The target was a bacterial protein containing a DksA/TraR C4-type zinc finger domain. Its site was mostly helical, mixing exposed hydrophobic side chains with charged ones, and extended onto neighbouring loops.

Target sequence: MNTDIYKTKLEEEKKLLEEELKTMGKVDKTGDWEATPESEIKAQDVEDEGDMADRAEDYEERSSTLSVLESRLGDVNRALSLIENGQYGICEICKNKIEEVRLEVNPSARTCETCMKKVI

Starting binder, a 119-residue nanobody: QVQLQESGGGLVQAGGSLRLSCAASGFSTVVSLMGWYRQAPGKEREFVAWINVLGDAAYADSVKGRFTISRDNAKNTVYLQMNSLKPEDTAVYYCARTLDPQFRSKIYWGQGTQVTVSS

Predicted starting complex, target first:
């Protein structure tokens, strides 16, 4: 399999993910990403418990998003390592080749479409 | 909270064309995978197309060659150009968004827009 095009896509995706992670959170001293708190609450917006619940949900969405983006970055880095080692494009479950059309949209895919459906 | 608003549906004759739009508002990120699903009466919702942040697209076999998905990252909007429409394309079309191409996270759905293709 010629992996040059997938490596290019993965490197572009990595850059975009790292940029988005920086806008969503900060890397702490241990190298872990932590979500940046939403700090602005307007006085009139917190007149009841409903407004405070909405703000807590926004923070949880940012934290959940950060966690997903970190997982995606990990998938991208794993895929780049597999390209370097000559092992790219193999389903981790059934060991068959991952469909090229699947890799064209998701070059960090870990499983073929069939196995993805079984795990999910 | 992400909100997705579809537009562009309607009634069209077989062989005709429509262009659907979906604008995302609220909290959103450009690295999302965006796309379209559809649901005909009495049927389960089915995949139509996905497009990633880089513009790479995947299509269901039933629409390949007739439908084209595109996105405008600056406007946070995804489009579905539907050509050579058939009566079997009649459905409510839903915009979809997810952060994770592995589908480990929630898919966000729009309200849907009706497409009716008359013979």
């Amino acid at each position: 399999m010629n992996t040059d095009i997938y490596k290019t896509k993965l490197e572009e995706e990595k850059k975009l993910l790292e940029e988005e992670l920086k806008t969503m959170g900060k890397v702490d001293k241990t190298g872990d990403w932590e979500a940046t708190p939403e700090s602005e609450i307007k006085a009139q917006d917190v007149e009841d418990e409903g407004d405070m619940a909405d703000r807590a949900e926004d923070y949880e969405e940012r934290s959940s998003t950060l966690s997903v983006l970190e997982s995606r970055l990990g998938d991208v880095n794993r895929a780049l390592s597999l390209i370097e080692n000559g092992q790219y494009g193999i389903c981790e479950i059934c060991k068959n080749k991952i469909e090229e059309v699947r890799l064209e949209v998701n070059p960090s895919a870990r499983t073929c479409e069939t196995c993805m459906k079984k795990v999910i | 909270q992400v909100q997705l608003q579809e537009s562009g549906g309607g009634l069209v004759q077989a062989g005709g064309s429509l262009r659907l739009s979906c604008a995302a508002s609220g909290f959103s990120t450009v690295v999302s995978l965006m796309g379209w699903y559809r649901q005909a009466p009495g049927k389960e919702r089915e995949f139509v197309a996905w497009i990633n942040v880089l513009g790479d697209a995947a299509y269901a076999d039933s629409v390949k060659g007739r439908f084209t998905i595109s996105r405008d990252n600056a406007k946070n909007t995804v489009y579905l150009q539907m050509n050579s429409l058939k009566p079997e394309d009649t459905a409510v079309y839903y915009c979809a968004r997810t952060l994770d191409p592995q589908f480990r996270s929630k898919i966000y759905w729009g309200q849907g827009t009706q497409v009716t293709v008359s013979s």

All structures and binding effects described here were computed, not measured. Residues are numbered sequentially along each chain, without an antibody numbering scheme. Every swap was made in the binder, on the best design so far, called the parent sequence.

## Round 1: position 33

Tyrosine went in place of Leu33, a CDR1 residue that rested against target Val105. The swap was flagged as probably tighter than the parent sequence and was kept. The ring lay against target Arg72, suggesting that it offered a flat surface to an arginine that leucine had not reached.

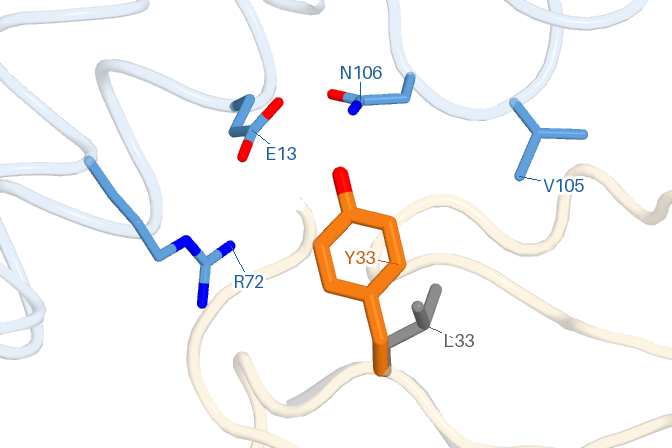
Tyrosine (orange) in place of Leu33 (gray), with target Glu13, Arg72, Val105 and Asn106 (blue). Here and below, any dashes link polar atoms that lie close in one sampled model; some don't hold up in repeat predictions, and the text doesn't count them.

## Round 2: positions 52 and 54

CDR2 received tyrosine in place of Asn52, which hydrogen-bonded to the target's Val105 backbone, and lysine in place of Leu54, which touched target Lys9 and Glu12. Predicted binding dropped sharply. No reliable pose emerged, so crowding by tyrosine or repulsion between the lysines remained conjecture.

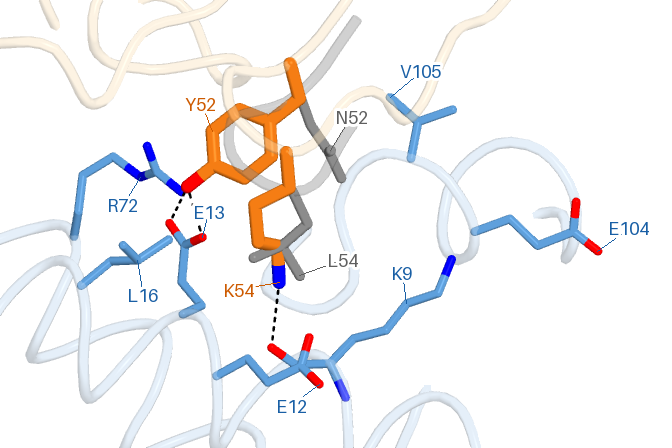
Tyrosine and lysine in place of Asn52 and Leu54, with target Lys9, Glu12 and Val105.

## Round 3: positions 28, 30 and 103

Glycine went in place of both Ser28 and Phe103, and arginine in place of Val30. Ser28 had no stable partner, Val30 grazed target Glu20, and Phe103 in CDR3 covered target Met116 and Ile120. Together the swaps reduced modelled binding. Gly103 left that hydrophobic patch bare, a plausible cause, though not isolated.

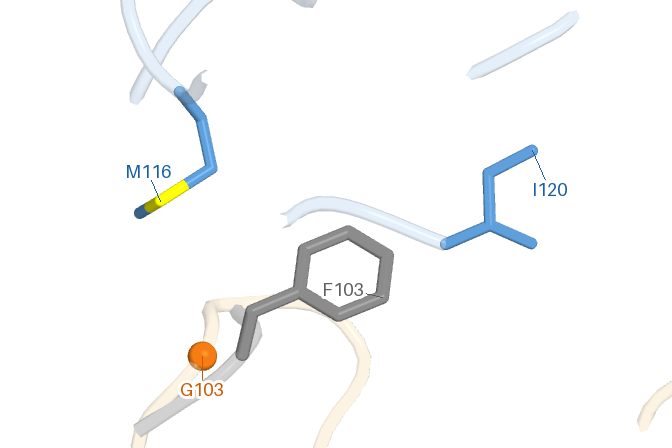
Glycine in place of Phe103, with target Met116 and Ile120.

## Round 4: positions 28 and 102

Glycine in place of the unengaged Ser28 was paired with asparagine in place of Gln102, which hydrogen-bonded to the target's Ser108 backbone. In summary, this was a predicted improvement, and both swaps were carried forward. Asn102 kept that bond and added others to target Asp75 and Asn106, while the Gly28 backbone bonded to target Glu20. The shorter amide may have fitted its polar surroundings better, but either swap could have contributed.

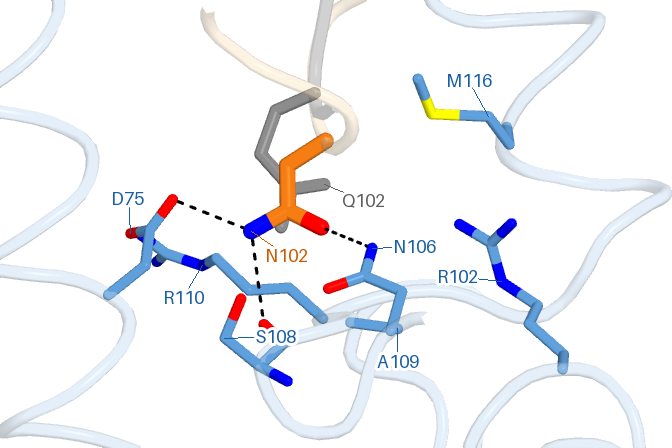
Asparagine in place of Gln102, with target Asp75, Asn106 and Ser108.

## Round 5: positions 28 and 54

Arginine went in place of Gly28, bonded to target Glu20, and tryptophan in place of Leu54, next to target Lys9 and Glu12. The pair was flagged as probably much looser than the parent sequence. The binder could not be placed with confidence; either bulky side chain might have obstructed it.

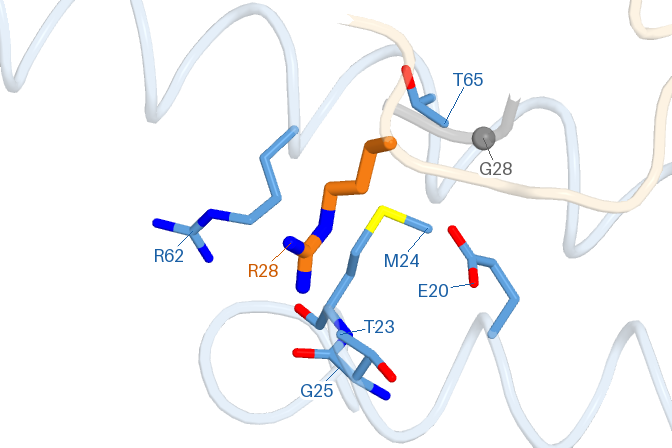
Arginine in place of Gly28, overlaid on the parent's pose, with target Glu20 and Met24.

## Round 6: positions 30, 32 and 53

This round put arginine in place of Val30, alanine in place of Ser32 and proline in place of Val53. The old residues respectively brushed target Glu20, skimmed target Arg72 and leaned on target Leu16. Computed binding rose, and all three joined the parent sequence. Arg30 formed a salt bridge with target Glu20, the likeliest contributor, since Ala32 and Pro53 made only glancing contact.

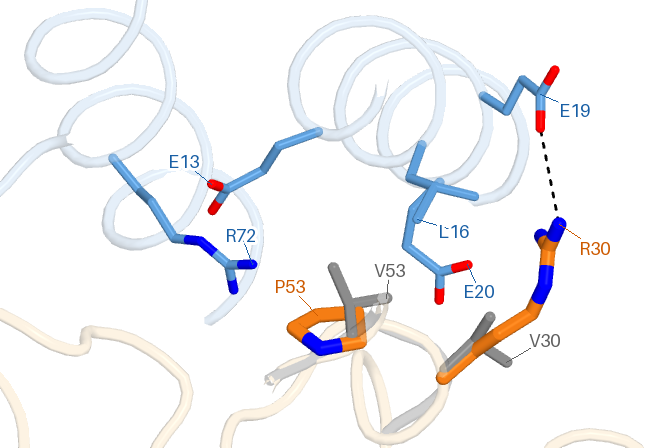
Arginine and proline in place of Val30 and Val53, with target Leu16, Glu20 and Arg72.

## Round 7: position 53

Arginine went in place of Pro53, which lightly touched target Leu16 and Arg72. It greatly reduced predicted binding. Arg53 did pack against target Leu16, so the contacts did not explain the loss; positive charge near target Arg72 was one possibility.

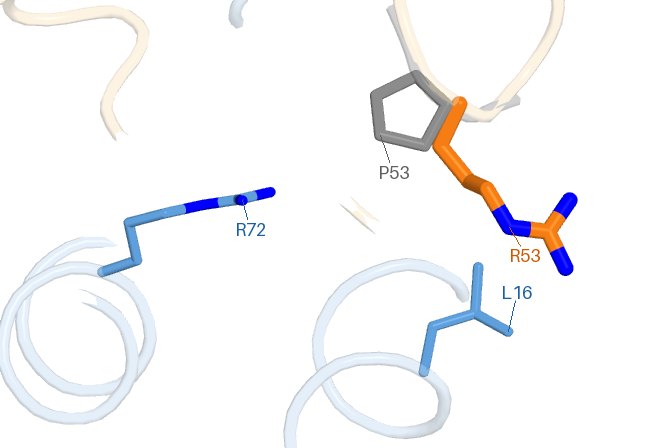
Arginine in place of Pro53, with target Leu16 and Arg72.

## Round 8: position 103

Methionine went in place of Phe103, which covered target Met116 and Ile120. The prediction was a neutral change, and phenylalanine stayed. Methionine held both contacts, suggesting that the patch did not require an aromatic ring.

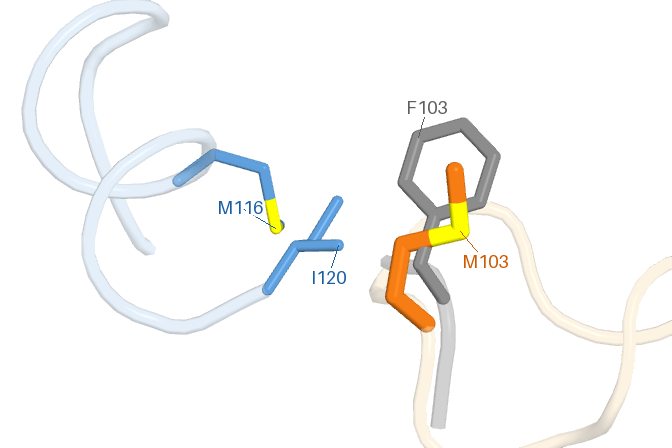
Methionine in place of Phe103, with target Met116 and Ile120.

## Round 9: position 57

Methionine went in place of Ala57, a CDR2 residue just reaching target Val105. It was flagged as probably indistinguishable from the parent sequence and was not kept. Contact stayed marginal, so the extra length apparently found nothing to grip.

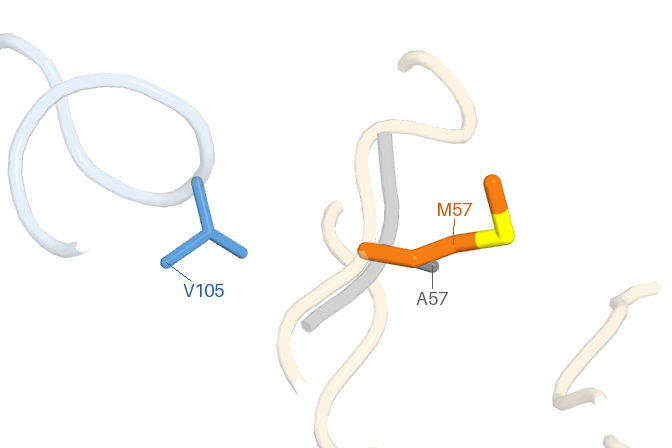
Methionine in place of Ala57, with target Val105.

## Round 10: positions 52 and 99

Tyrosine went in place of Asn52, bonded to the target's Val105 backbone, and methionine in place of Leu99, which contacted target Thr65, Leu69 and Arg72. Expected binding fell steeply, and no dependable pose was found. Both Tyr52 variants had now behaved this way, casting suspicion on the ring without isolating it.

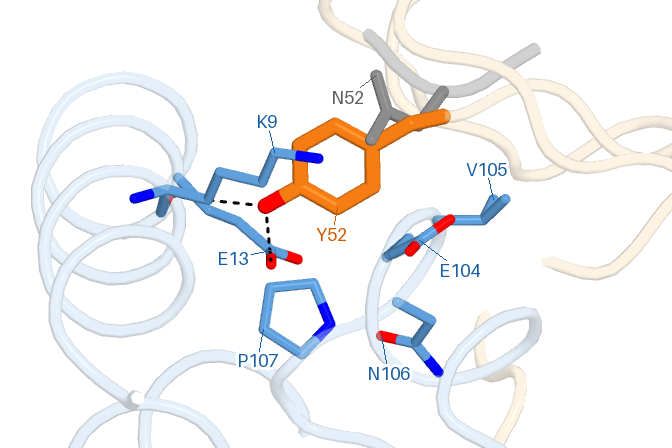
Tyrosine in place of Asn52, with target Glu13, Glu104 and Val105.

## Round 11: positions 28 and 103

Serine went in place of Gly28, bonded to target Glu20, and leucine in place of Phe103, over target Met116 and Ile120. The swaps did not appreciably alter modelled binding and were set aside. Ser28 bonded to the same glutamate and Leu103 still met the methionine, which apparently sufficed.

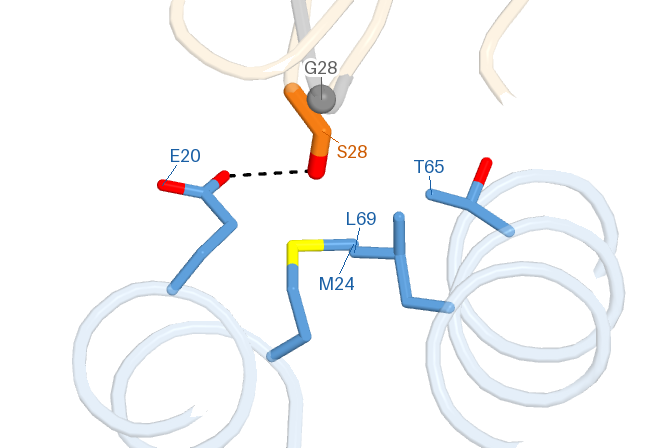
Serine in place of Gly28, with target Glu20 and Met24.

## Round 12: position 31

Tyrosine went in place of Val31, a CDR1 residue nestled among target Leu16, Leu17, Glu20 and Leu69. The computed result was a large setback. Tyr31 lost all three leucine contacts, probably because its rigid ring could not fit the hydrophobic hollow.

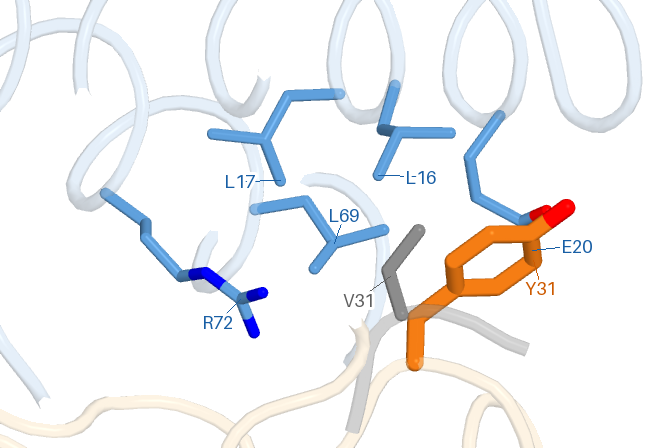
Tyrosine in place of Val31, with target Leu16, Leu17 and Leu69.

## Round 13: positions 31, 32 and 54

Methionine went in place of Val31 in that hollow, phenylalanine in place of Ala32 near target Arg72, and histidine in place of Leu54 on target Lys9, Glu12 and Leu16. The set was flagged as probably far looser than the parent sequence. Met31 preserved valine's contacts, Phe32 found no partner, and His54 traded target Lys9 for Glu13. Binder Tyr33 lost its bond to target Val105, hinting that added bulk had shifted the loops.

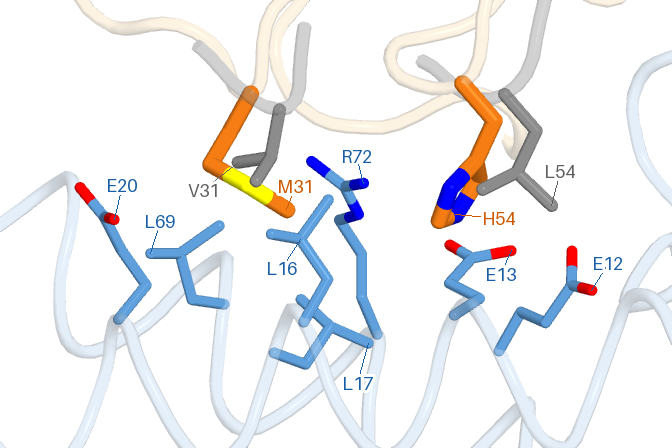
Methionine and histidine in place of Val31 and Leu54, with target Glu13, Leu16 and Leu69.

## Round 14: positions 26, 30 and 104

Histidine went in place of Gly26, tyrosine in place of Arg30 and asparagine in place of Arg104. Gly26 grazed target Glu61, and the arginines formed salt bridges with target Glu20 and Asp75. Predicted binding dropped. Tyr30 hydrogen-bonded to target Glu20, but His26 and Asn104 made no lasting contact. Losing both charge pairs was the likely cost.

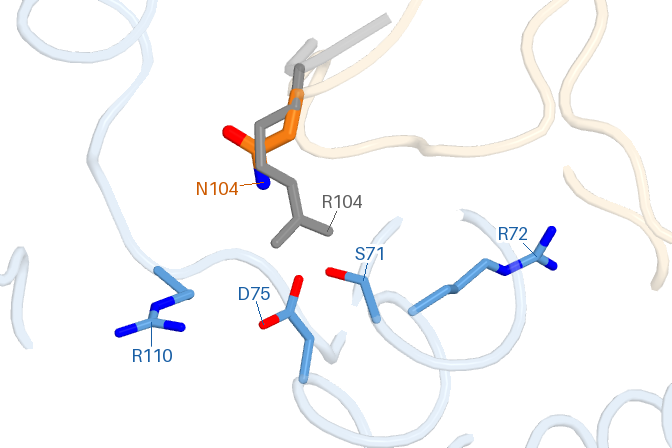
Asparagine in place of Arg104, with target Ser71, Asp75 and Arg110.

## Round 15: positions 30, 53 and 102

Lysine went in place of Arg30, paired with target Glu20; glycine in place of Pro53, near target Leu16; and alanine in place of Asn102, bonded to target Asp75, Asn106 and Ser108. They greatly reduced computed binding. Lys30 and Ala102 held none of their predecessors' contacts, and glycine may have loosened CDR2; the effects could not be separated.

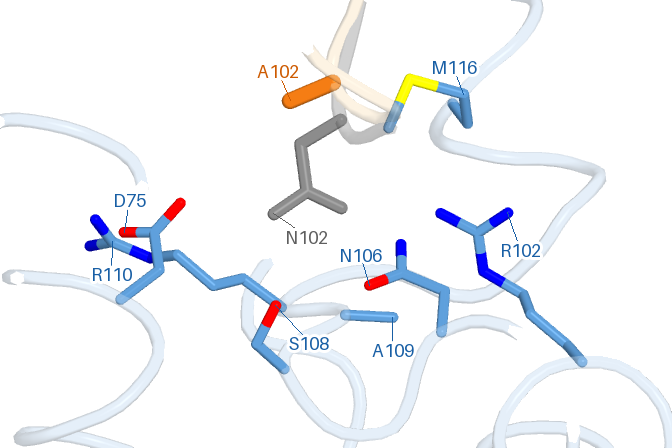
Alanine in place of Asn102, with target Asp75, Asn106 and Ser108.

## Round 16: positions 28, 52 and 54

Asparagine went in place of Gly28, serine in place of Asn52 and phenylalanine in place of Leu54, whose respective target partners included Glu20, Val105 and Lys9. Overall, this was a predicted setback. Asn28 kept a bond to the glutamate, but Ser52, perhaps too short, lost its hydrogen bond, and Phe54 left the lysine. Either loss could have mattered.

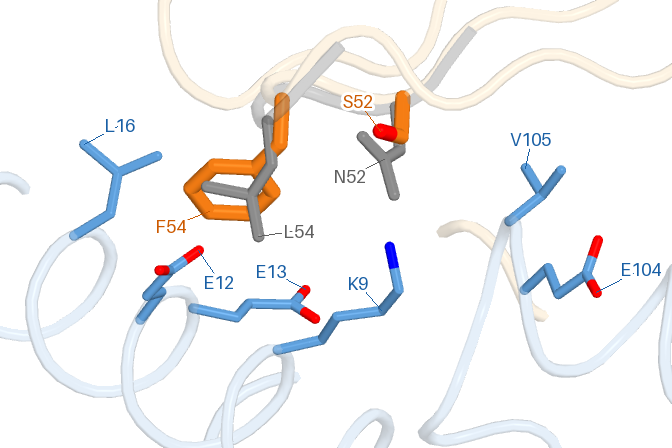
Serine and phenylalanine in place of Asn52 and Leu54, with target Lys9, Glu13 and Val105.

## Round 17: position 33

Leucine went in place of Tyr33, which by now touched target Arg72, Val105 and Asn106 and bonded to that valine's backbone. It was flagged as probably looser than the parent sequence. Leu33 only brushed the valine, consistent with tyrosine's ring and hydroxyl spanning helix and loop.

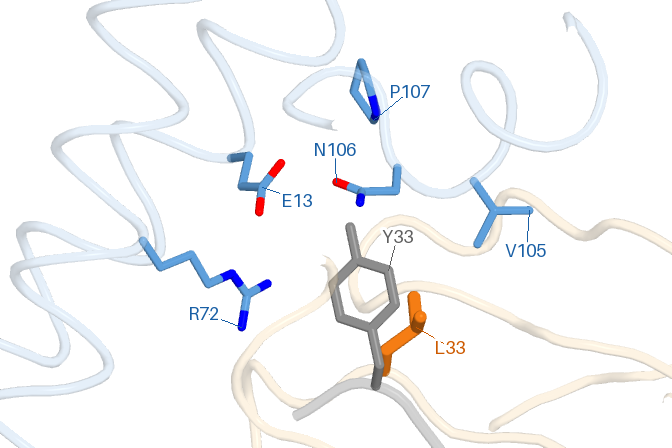
Leucine in place of Tyr33, with target Arg72, Val105 and Asn106.

## Round 18: positions 30 and 33

Leucine in place of Tyr33 was repeated, with valine in place of Arg30, the partner of target Glu20. Modelled binding dropped sharply. Leu33 again made little contact, and Val30 touched the glutamate without pairing its charge. The larger loss than with leucine alone suggested that the salt bridge mattered.

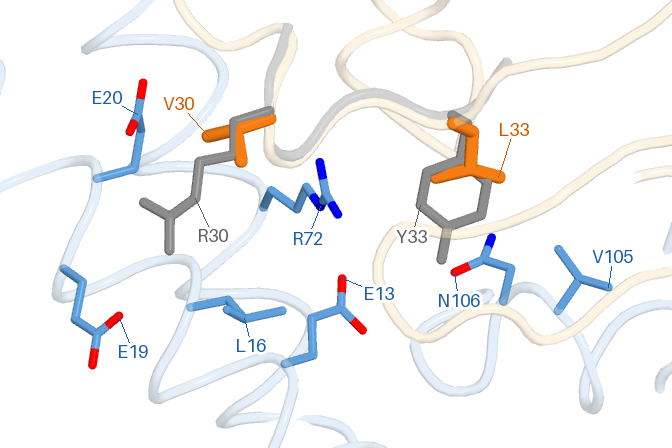
Valine and leucine in place of Arg30 and Tyr33, with target Glu20, Arg72 and Val105.

## Round 19: positions 28 and 33

Serine went in place of Gly28, bonded to target Glu20, and glutamate in place of Tyr33, between target Arg72 and Val105. The swaps reduced predicted binding. Ser28 had no stable partner. Glu33 formed a salt bridge with target Arg72, but lost packing and repulsion from target Glu13 probably outweighed it.

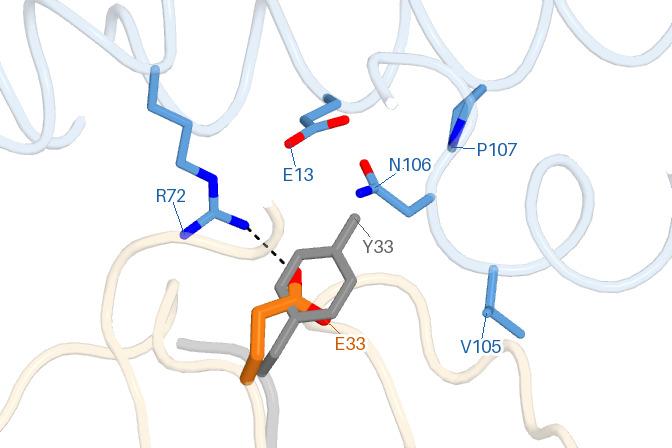
Glutamate in place of Tyr33, with target Glu13, Arg72 and Val105.

## The resulting design

The best design came from round 6 and was predicted to bind far better than the start, with a confidently modelled interface. It carried Gly28, Arg30, Ala32, Tyr33, Pro53 and Asn102.

Final sequence: QVQLQESGGGLVQAGGSLRLSCAASGFGTRVAYMGWYRQAPGKEREFVAWINPLGDAAYADSVKGRFTISRDNAKNTVYLQMNSLKPEDTAVYYCARTLDPNFRSKIYWGQGTQVTVSS

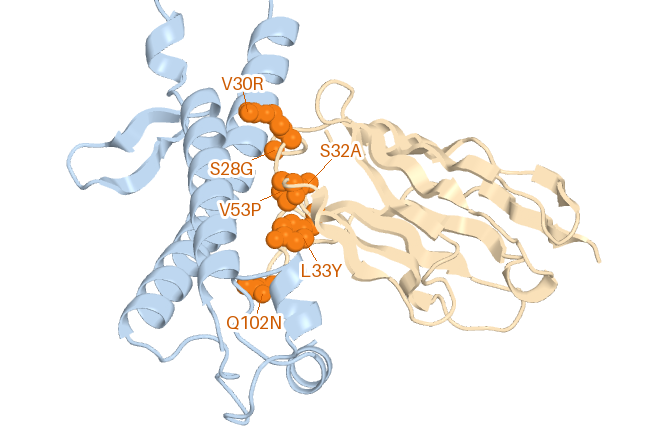
The final complex, with the target pale blue, the binder pale orange and changed side chains as orange spheres.

## What the target wants

In the binder's CDR1, the predictions favored a compact hydrophobic residue at 31 among the target's leucines, arginine at 30 facing target Glu20, and tyrosine at 33 spanning target Arg72 and Val105. Position 28 accepted glycine or serine.

In CDR3, they favored a sizeable hydrophobic side chain at 103 against target Met116. Combined swaps gave less direct support for asparagine at 102 and arginine at 104 around target Asp75, and for keeping Asn52 and Leu54 in CDR2.

The predictions argued against tyrosine at 31 and arginine at 53 and, less certainly, against aromatic rings at 52 or 54 and negative charge at 33.